The target was a DUF1488 domain-containing protein from Cupriavidus.

Target sequence: MPSEEAMVYPVGLEVADIDDDIGVQFQYLIGGHNQTFAVSREALEDHFGLALAGFSAPDRNHAILRAFMHGWERIRDAAARSRSVPSNQRIVLKSSDF

Starting minibinder: SEERRRREREERLLAELKAAQKRVHEEALERMKDPGVDKRAVLAEAERKNEALLDEVDRTVGSDLADEKSEFVKQGFAYLQQLDATVQEAEAQ

Here is the predicted structure of the unmutated complex.
């Protein structure tokens, strides 16, 4: 259905604190508006190849973003299935969501 | 010192890679102006070139510039989003 206005790529991508752990925050369009999402560290490790063991603190953010990049198609699909929440909240995609 | 020269080399390499990333984007946009071109194929090629540039950043740029490497990834996504928006606008017409 080509009339769907889904973005192929995320907006506002940044490494962020997700419930006192590291993760990735981004914006994605669902239901006609941008919804704030996050992906947990565990989801990135469990499903998208993130391995932080042995990385220095400076390289961790880059590794996290590379894992997000490799997993984006599945993350996008999970985001697209989500029910929107108020704009002051964010939807956290956890390992069980993949 | 040798460490200073290494960091300066890596800074120059990253600047060159950033310029290449921008050139990939600009060339893709220019190619998309041709009404006969397969714009989805142009986007797919830009995706592959962005991935290759990221691999080169990882191979050639060290941890002293980790924040800049992270910004490089984010800029790559931003460029690809712009190209996708261009394709979607063209397909809607």
């Amino acid at each position: 259905m080509p009339s769907e206005e889904a973005m192929v790529y995320p907006v506002g991508l940044e490494v962020a604190d997700i419930d006192d752990d590291i993760g990735v925050q981004f914006q994605y369009l669902i239901g006609g508006h941008n919804q704030t999402f996050a992906v947990s560290r565990e989801a990135l490790e469990d499903h998208f190849g993130l391995a932080l063991a042995g990385f220095s603190a400076p390289d961790r953010n880059h590794a996290i973003l590379r894992a997000f990049m490799h997993g984006w198609e599945r993350i996008r699909d999970a985001a697209a299935r989500s029910r929107s929440v108020p704009s002051n909240q964010r939807i956290v995609l956890k390992s069980s969501d993949f | 010192s040798e460490e200073r020269r290494r960091r300066e080399r890596e800074e120059r390499l990253l600047a060159e890679l950033k310029a290449a990333q921008k050139r990939v984007h600009e060339e893709a946009l220019e190619r998309m102006k041709d009404p006969g071109v397969d714009k989805r194929a142009v986007l797919a090629e830009a995706e592959r070139k962005n991935e290759a540039l990221l691999d080169e950043v990882d191979r050639t740029v060290g941890s002293d510039l980790a924040d800049e490497k992270s910004e490089f990834v984010k800029q790559g996504f931003a460029y690809l989003q712009q190209l996708d928006a261009t394709v979607q606008e063209a397909e809607a017409q």

Every structure and every effect on binding described here was computed, not measured.

The first variant put glycine in place of Lys74 and proline in place of Leu80, both in the binder's third helix. Lys74 had rested against the target's Leu13 and Leu65, and Leu80 against its Tyr9. Predicted affinity fell, and the starting design remained the current lead. The variant could not be placed reliably on the target. Glycine and proline both tend to destabilize helices, so the swaps may have harmed the scaffold as well as removing nonpolar contact.

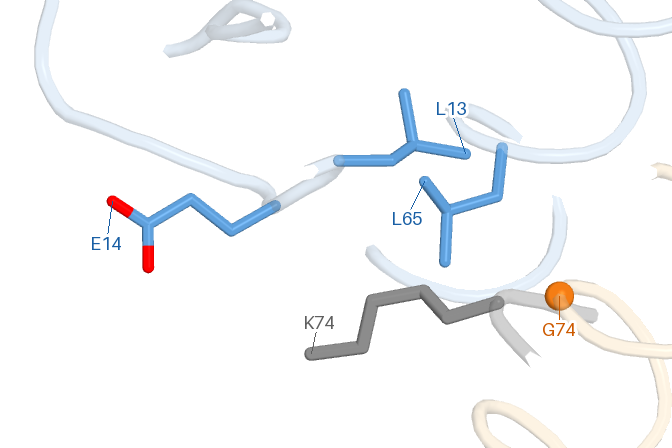
Glycine in place of binder Lys74 near target Leu13, Glu14 and Leu65, with the old side chain gray, the new residue orange and the target's residues blue. Here and below, any dashes link polar atoms that lie close in one sampled model; the description keeps to bonds found in a majority of the models.

Next came tyrosine in place of Asp58, in the binder's second helix, and phenylalanine in place of Val73, in the third. Asp58 had formed a hydrogen bond with target His62 and a salt bridge with target Arg66, while Val73 had touched target Leu65. The calculation disfavored the pair and gave no dependable complex. Two aromatic rings may have been too bulky to fit against this target helix.

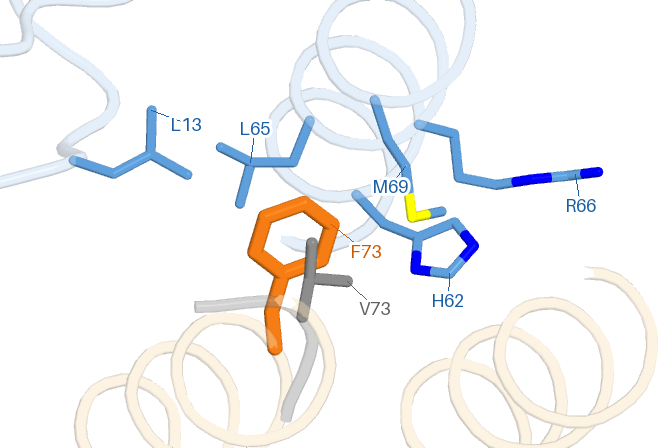
Phenylalanine in place of binder Val73, with target Leu13, His62, Leu65, Arg66 and Met69.

Another variant combined asparagine in place of Glu47, glycine in place of Ser70 and tyrosine in place of Phe77. Glu47, in the second helix, had hydrogen-bonded to target Tyr9. In the third, Ser70 had bonded to the backbone of target His62, and Phe77 had nestled among the target's Tyr9, Pro10, Leu13, Phe68 and Met69. This variant was expected to be a weaker binder. Its position was uncertain, but burying a hydroxyl in that largely nonpolar pocket was one plausible cost.

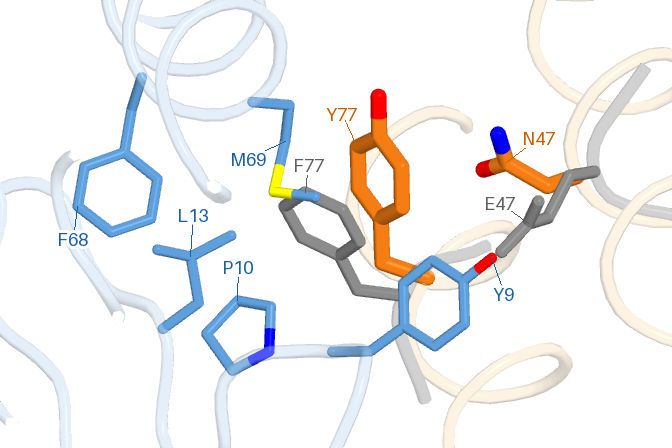
Tyrosine in place of binder Phe77 and asparagine in place of Glu47, with target Tyr9, Pro10, Leu13, Phe68 and Met69.

Aspartate in place of Glu51 was then paired with glutamate in place of Lys74. From the binder's second helix, Glu51 had formed a salt bridge with target Arg66, while Lys74 had lain along target Leu13 and Leu65. The swaps were predicted to be deleterious, and no clear binding geometry emerged. Aspartate kept the charge but may have lacked the reach, and the new glutamate may have been repelled by the target's nearby Glu14.

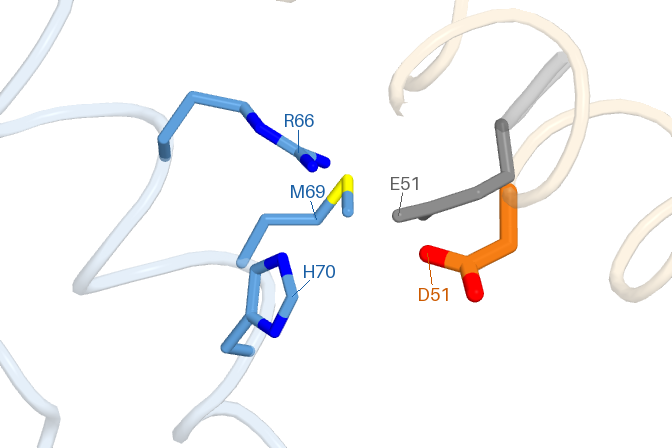
Aspartate in place of binder Glu51, with target Arg66, Met69 and His70.

Glutamine in place of Asp58 and tyrosine in place of Val73 revisited the binder acid that held target His62 and Arg66 and the valine beside target Leu65. Predicted affinity fell sharply, with no trustworthy structure to inspect. Both aromatic swaps at position 73 had now accompanied losses, suggesting limited room there, although neither was separated from a change at 58.

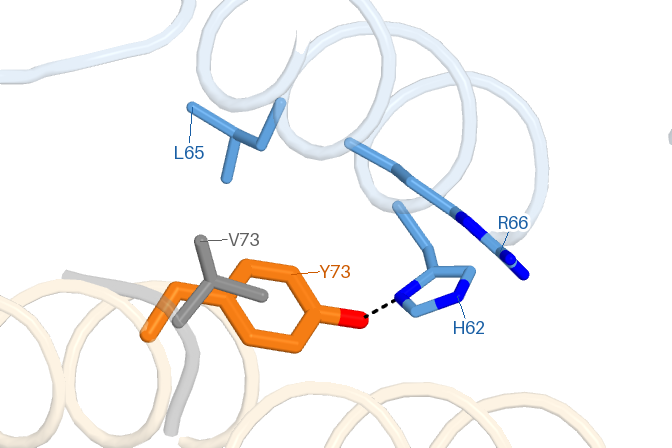
Tyrosine in place of binder Val73, with target His62, Leu65 and Arg66.

The next variant carried tryptophan in place of Leu54, histidine in place of Asp58 and tyrosine in place of Phe77. Leu54, in the binder's second helix, had leaned on target Arg66 and Met69, Asp58 had engaged target His62 and Arg66, and Phe77 had filled the nonpolar pocket. The combination was strongly disfavored by the calculation, and its contacts could not be assigned. Crowding, a lost charge and a buried hydroxyl were all possible causes.

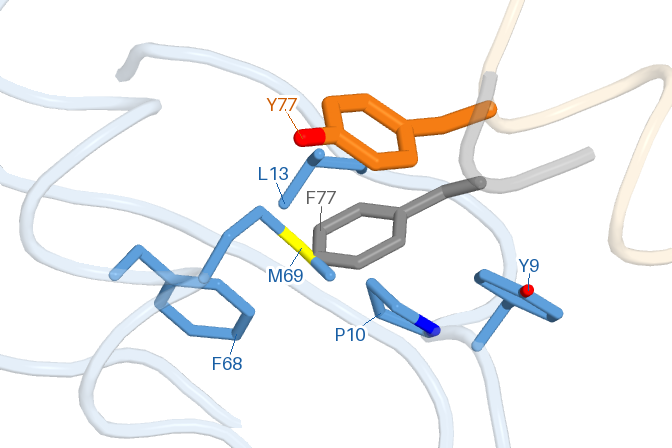
Tyrosine in place of binder Phe77, with target Tyr9, Pro10, Leu13, Phe68 and Met69.

Phenylalanine in place of Leu54 and valine in place of Asp58 altered two binder neighbors of target Arg66, which had also touched target Met69 and His62, respectively. Together they were expected to reduce affinity. The model settled on no convincing arrangement. Valine, branched close to the backbone and unable to form side-chain hydrogen bonds, may have suited this polar helical site poorly.

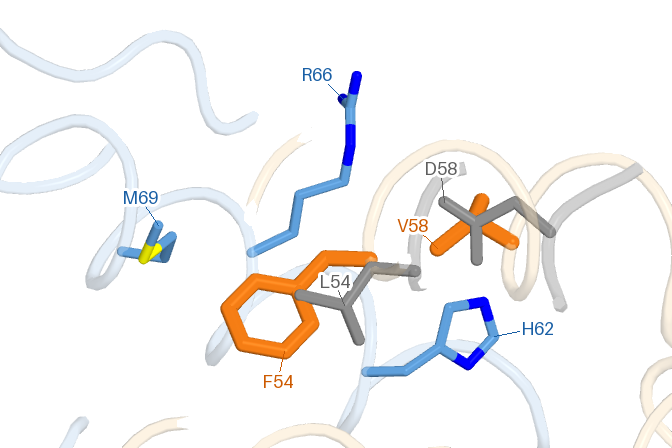
Valine in place of binder Asp58 and phenylalanine in place of Leu54, with target His62, Arg66 and Met69.

Leucine in place of Asp55 came with arginine in place of Gln81. Asp55, in the binder's second helix, had made a salt bridge with target Arg66, whereas Gln81, in the third, had only grazed target Met7, Tyr9, Pro10 and Val11. The pair was predicted to be neutral and was not kept. Leu55 made no lasting contact, but Arg81 hydrogen-bonded to the backbone of target Pro10 and lay against Val11, and binder Leu43 met target Tyr9. These gains may have offset the lost bridge, or that bridge may have mattered little while binder Glu51 and Asp58 remained.

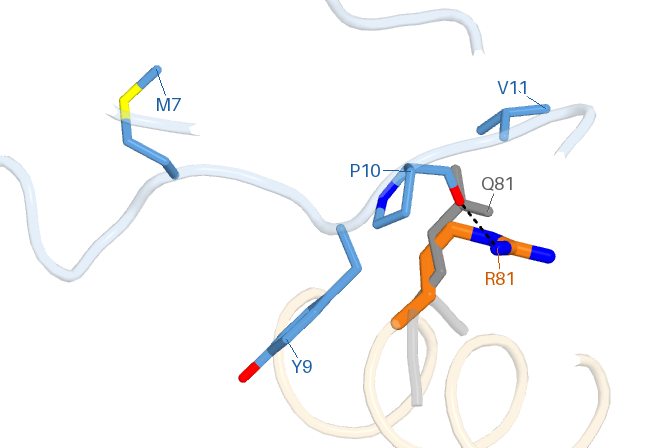
Arginine in place of binder Gln81, with target Met7, Tyr9, Pro10 and Val11.

Phenylalanine in place of Leu54 returned, now with serine in place of Asp58, at the binder positions that had contacted target His62, Arg66 and Met69. Predicted affinity was essentially unchanged, so the current lead stayed. Phe54 touched Met69 but no longer Arg66, Ser58 sat against His62 and Arg66 without the former bonds, and binder Leu43 reached target Tyr9. This variant differed from the earlier Phe54 variant only at 58, so serine was favored over valine in that setting, perhaps because it was smaller and polar.

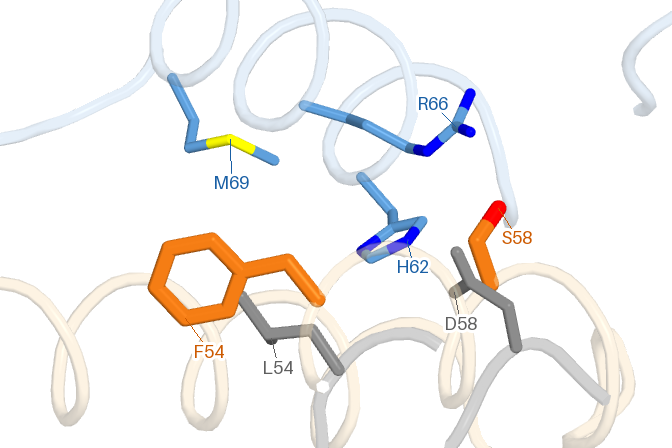
Serine in place of binder Asp58 and phenylalanine in place of Leu54, with target His62, Arg66 and Met69.

The binder's third helix then received asparagine in place of Lys74, tyrosine in place of Leu80 and methionine in place of Asp84. On the target, Lys74 had contacted Leu13 and Leu65, Leu80 had touched Tyr9, and Asp84 had touched Val8 and Tyr9. A weaker binder was predicted, with no well-defined docking. As with glycine and glutamate at 74, losing lysine's long nonpolar stem or its charge may have contributed.

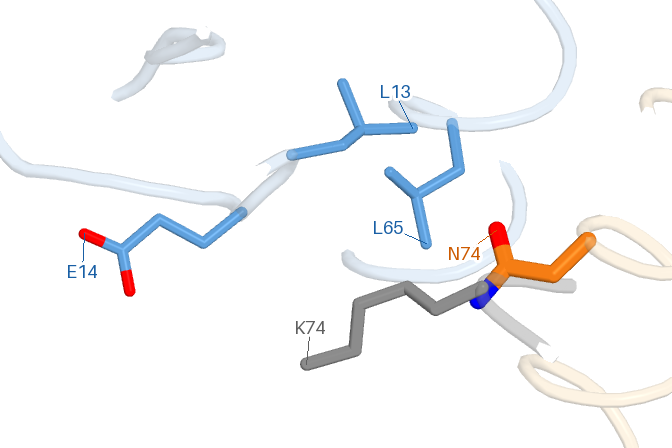
Asparagine in place of binder Lys74, with target Leu13, Glu14 and Leu65.

Aspartate in place of Glu51, isoleucine in place of Leu54 and arginine in place of Val73 followed. Among them, these binder residues had contacted the target's Leu65, Arg66 and Met69. The set was expected to reduce affinity greatly and yielded no reliable interface. A long, charged arginine facing target Leu65 was a likely mismatch, though the shortened acid and the altered branching at 54 could also have mattered.

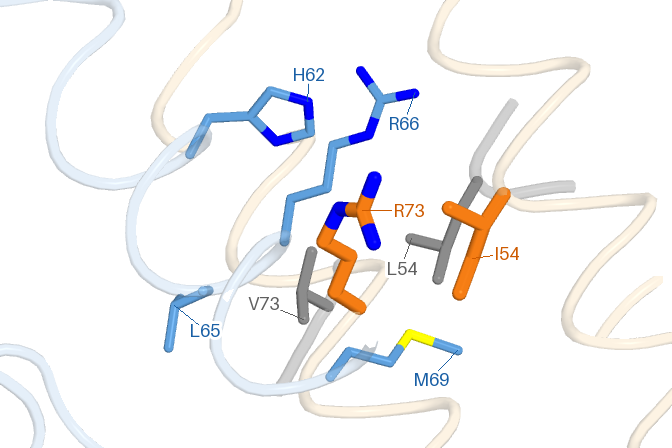
Arginine in place of binder Val73 and isoleucine in place of Leu54, with target His62, Leu65, Arg66 and Met69.

The next variant had aspartate in place of Ser70 and lysine in place of Gln82, both in the binder's third helix. Ser70 had hydrogen-bonded to the backbone of target His62, while Gln82 had no persistent partner. Predicted affinity rose, and this variant became the current lead, carrying both swaps forward. Asp70 kept the backbone bond and also fitted against target Asn61, His62 and Leu65, whereas Lys82 stayed out of contact. The fuller fit at 70 was the likelier explanation, but neither swap was tested alone.

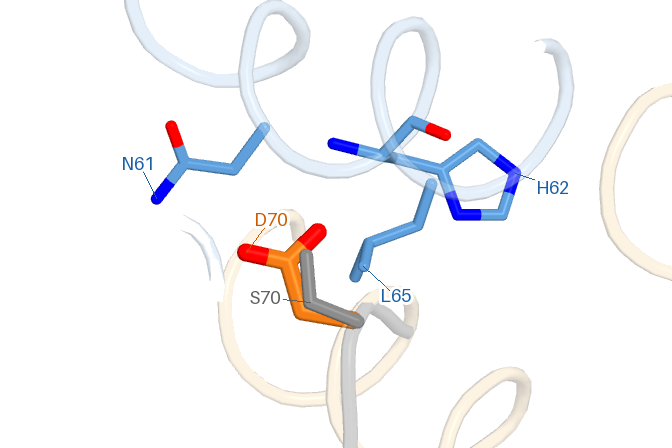
Aspartate in place of binder Ser70, with target Asn61, His62 and Leu65.

Leucine in place of Val24 and glutamate in place of Lys49 changed the binder's first and second helices at sites with no regular target contact. The calculation neither favored nor disfavored them, and they were dropped. Neither new residue engaged the target. Elsewhere, binder Gln81 gained a hydrogen bond to target Trp72 and binder Asp84 a salt bridge to target Arg76, while binder Glu47, Phe77 and Leu80 lost interactions with target Tyr9. The gains and losses may have canceled.

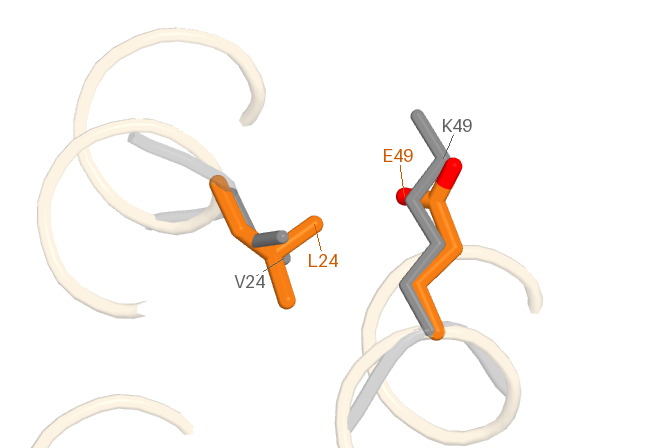
Leucine in place of binder Val24 and glutamate in place of Lys49, with the old binder overlaid on the new pose and no target residue near enough to draw.

Tyrosine in place of Ser63, threonine in place of Asp70 and alanine in place of Asp84 were tried together. In the current lead, Ser63, in a loop, had only brushed target Pro58 and Asp59. Asp70 had engaged target Asn61, His62 and Leu65, and Asp84 had touched target Val8 and Tyr9, bonding to the Val8 backbone. Predicted affinity fell. Tyr63 lay against Asp59, but Thr70 made only glancing contact and Ala84 retained just Tyr9. Losing the hydrogen bonds to the target's backbone probably outweighed the new contact.

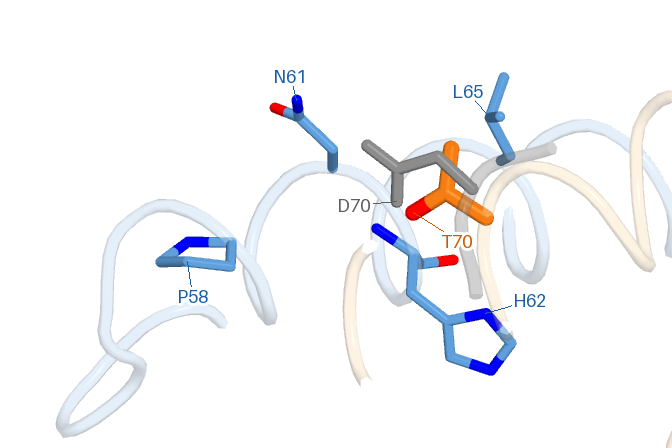
Threonine in place of binder Asp70, with target Pro58, Asn61, His62 and Leu65.

Another variant brought aspartate in place of Glu51, proline in place of Asp55 and isoleucine in place of Phe77. Both binder acids had paired with target Arg66, Glu51 had also bonded to target His70, and the pocket around Phe77 now included target Trp72. The swaps were predicted to be highly deleterious, leaving the binding mode unresolved. Since leucine at 55 had been tolerated in an earlier pair, a proline-distorted helix seemed a likelier cause than losing that bridge. The shorter acid and the missing ring may have added to it.

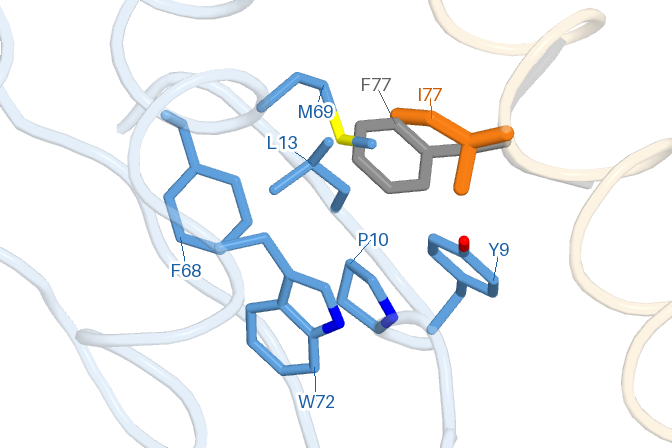
Isoleucine in place of binder Phe77, with target Tyr9, Pro10, Leu13, Phe68, Met69 and Trp72.

Alanine in place of Glu51 was combined with serine in place of Asp58 and alanine in place of Lys69. The binder acids had bridged to target Arg66 and bonded to target His70 and His62, respectively. Lys69, in the third helix, had paired with target Asp59 and touched His62. This variant was expected to be a much weaker binder, and no credible complex was found. Serine at 58 had been tolerated alongside Phe54, so the cause may have been the alanines, or the removal of several charge pairs at once.

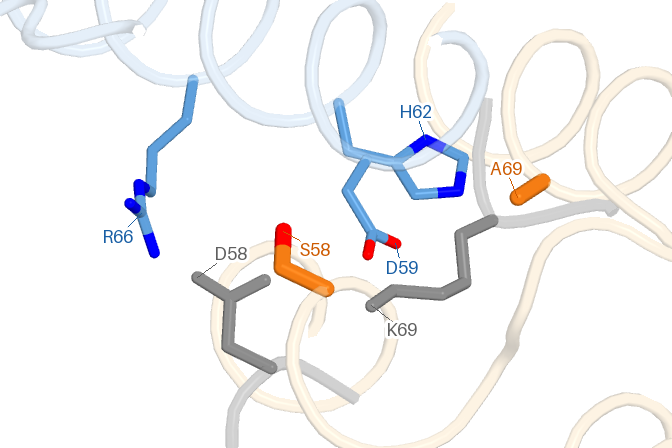
Serine in place of binder Asp58 and alanine in place of Lys69, with target Asp59, His62 and Arg66.

Leucine in place of Val57 and serine in place of Thr60, in the binder's second helix, were joined by alanine in place of Glu71, in the third. None of the old residues had been in consistent contact with the target. Predicted affinity rose sharply, and all three swaps entered the current lead. Leu57 only skimmed target His62 and the other two remained out of contact, yet the binder shifted on the target. Its Glu47 gained a salt bridge to target Arg76, its Lys74 another to target Glu14, and its Phe77 reached target Phe26. Glu47 lost its hydrogen bond to target Tyr9, Phe77 also left Tyr9, and binder Asp70 left target Asn61. The swapped residues' own contacts did not explain the gain. Leucine and alanine both favor helices, and may have steadied or repacked the binder.

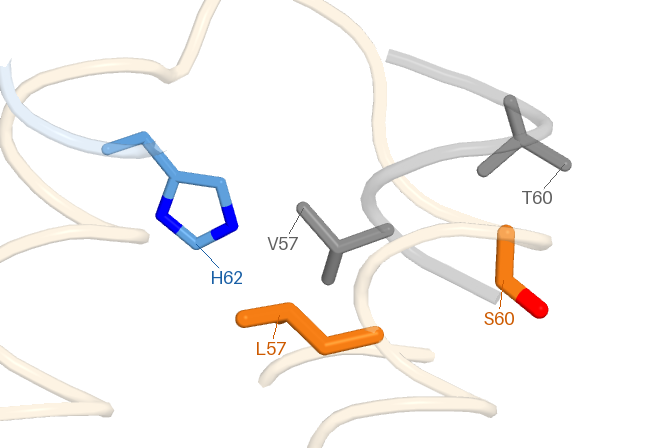
Leucine in place of binder Val57 and serine in place of Thr60, with target His62.

That variant was the best overall and was expected to be a far stronger binder than the starting design. It carried Leu57, Ser60, Asp70, Ala71 and Lys82, and its interface was predicted with confidence.

Final sequence: SEERRRREREERLLAELKAAQKRVHEEALERMKDPGVDKRAVLAEAERKNEALLDELDRSVGSDLADEKDAFVKQGFAYLQKLDATVQEAEAQ

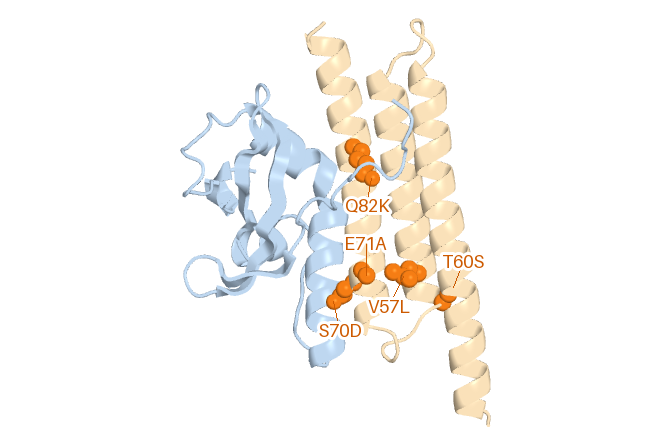
The whole final complex, with the target pale blue, the binder pale orange and the side chains that differ from the start as orange spheres.

For this target, the predictions favored a nonpolar center bordered by complementary charges. At the center, binder Phe77 sat among the target's Val11, Leu13, Phe26, Phe68, Met69 and Trp72. A compact Val73, Asp70 and the stem of Lys74 covered target Leu65, and binder Leu54 lay on target Arg66 and Met69. Around them, binder acids at 51, 55 and 58 paired with target Arg66, Glu47 with target Arg76, and Lys74 with target Glu14. At one end, binder Ser63 and Lys69 met target Asp59 and His62. At the other, binder Gln81, Asp84 and Gln88 hydrogen-bonded to the target strand from Gln27 to Leu29.

The calculation tolerated losing the acid at 55 or 58 in certain pairings. It disfavored variants with glycine or proline in the interface helices, a large residue at 73, a shorter one at 51, or replacements for Lys74 or Phe77, although these swaps always came with others. What it favored was keeping those core side chains, with aspartate at 70, while adjusting helical positions just outside the interface.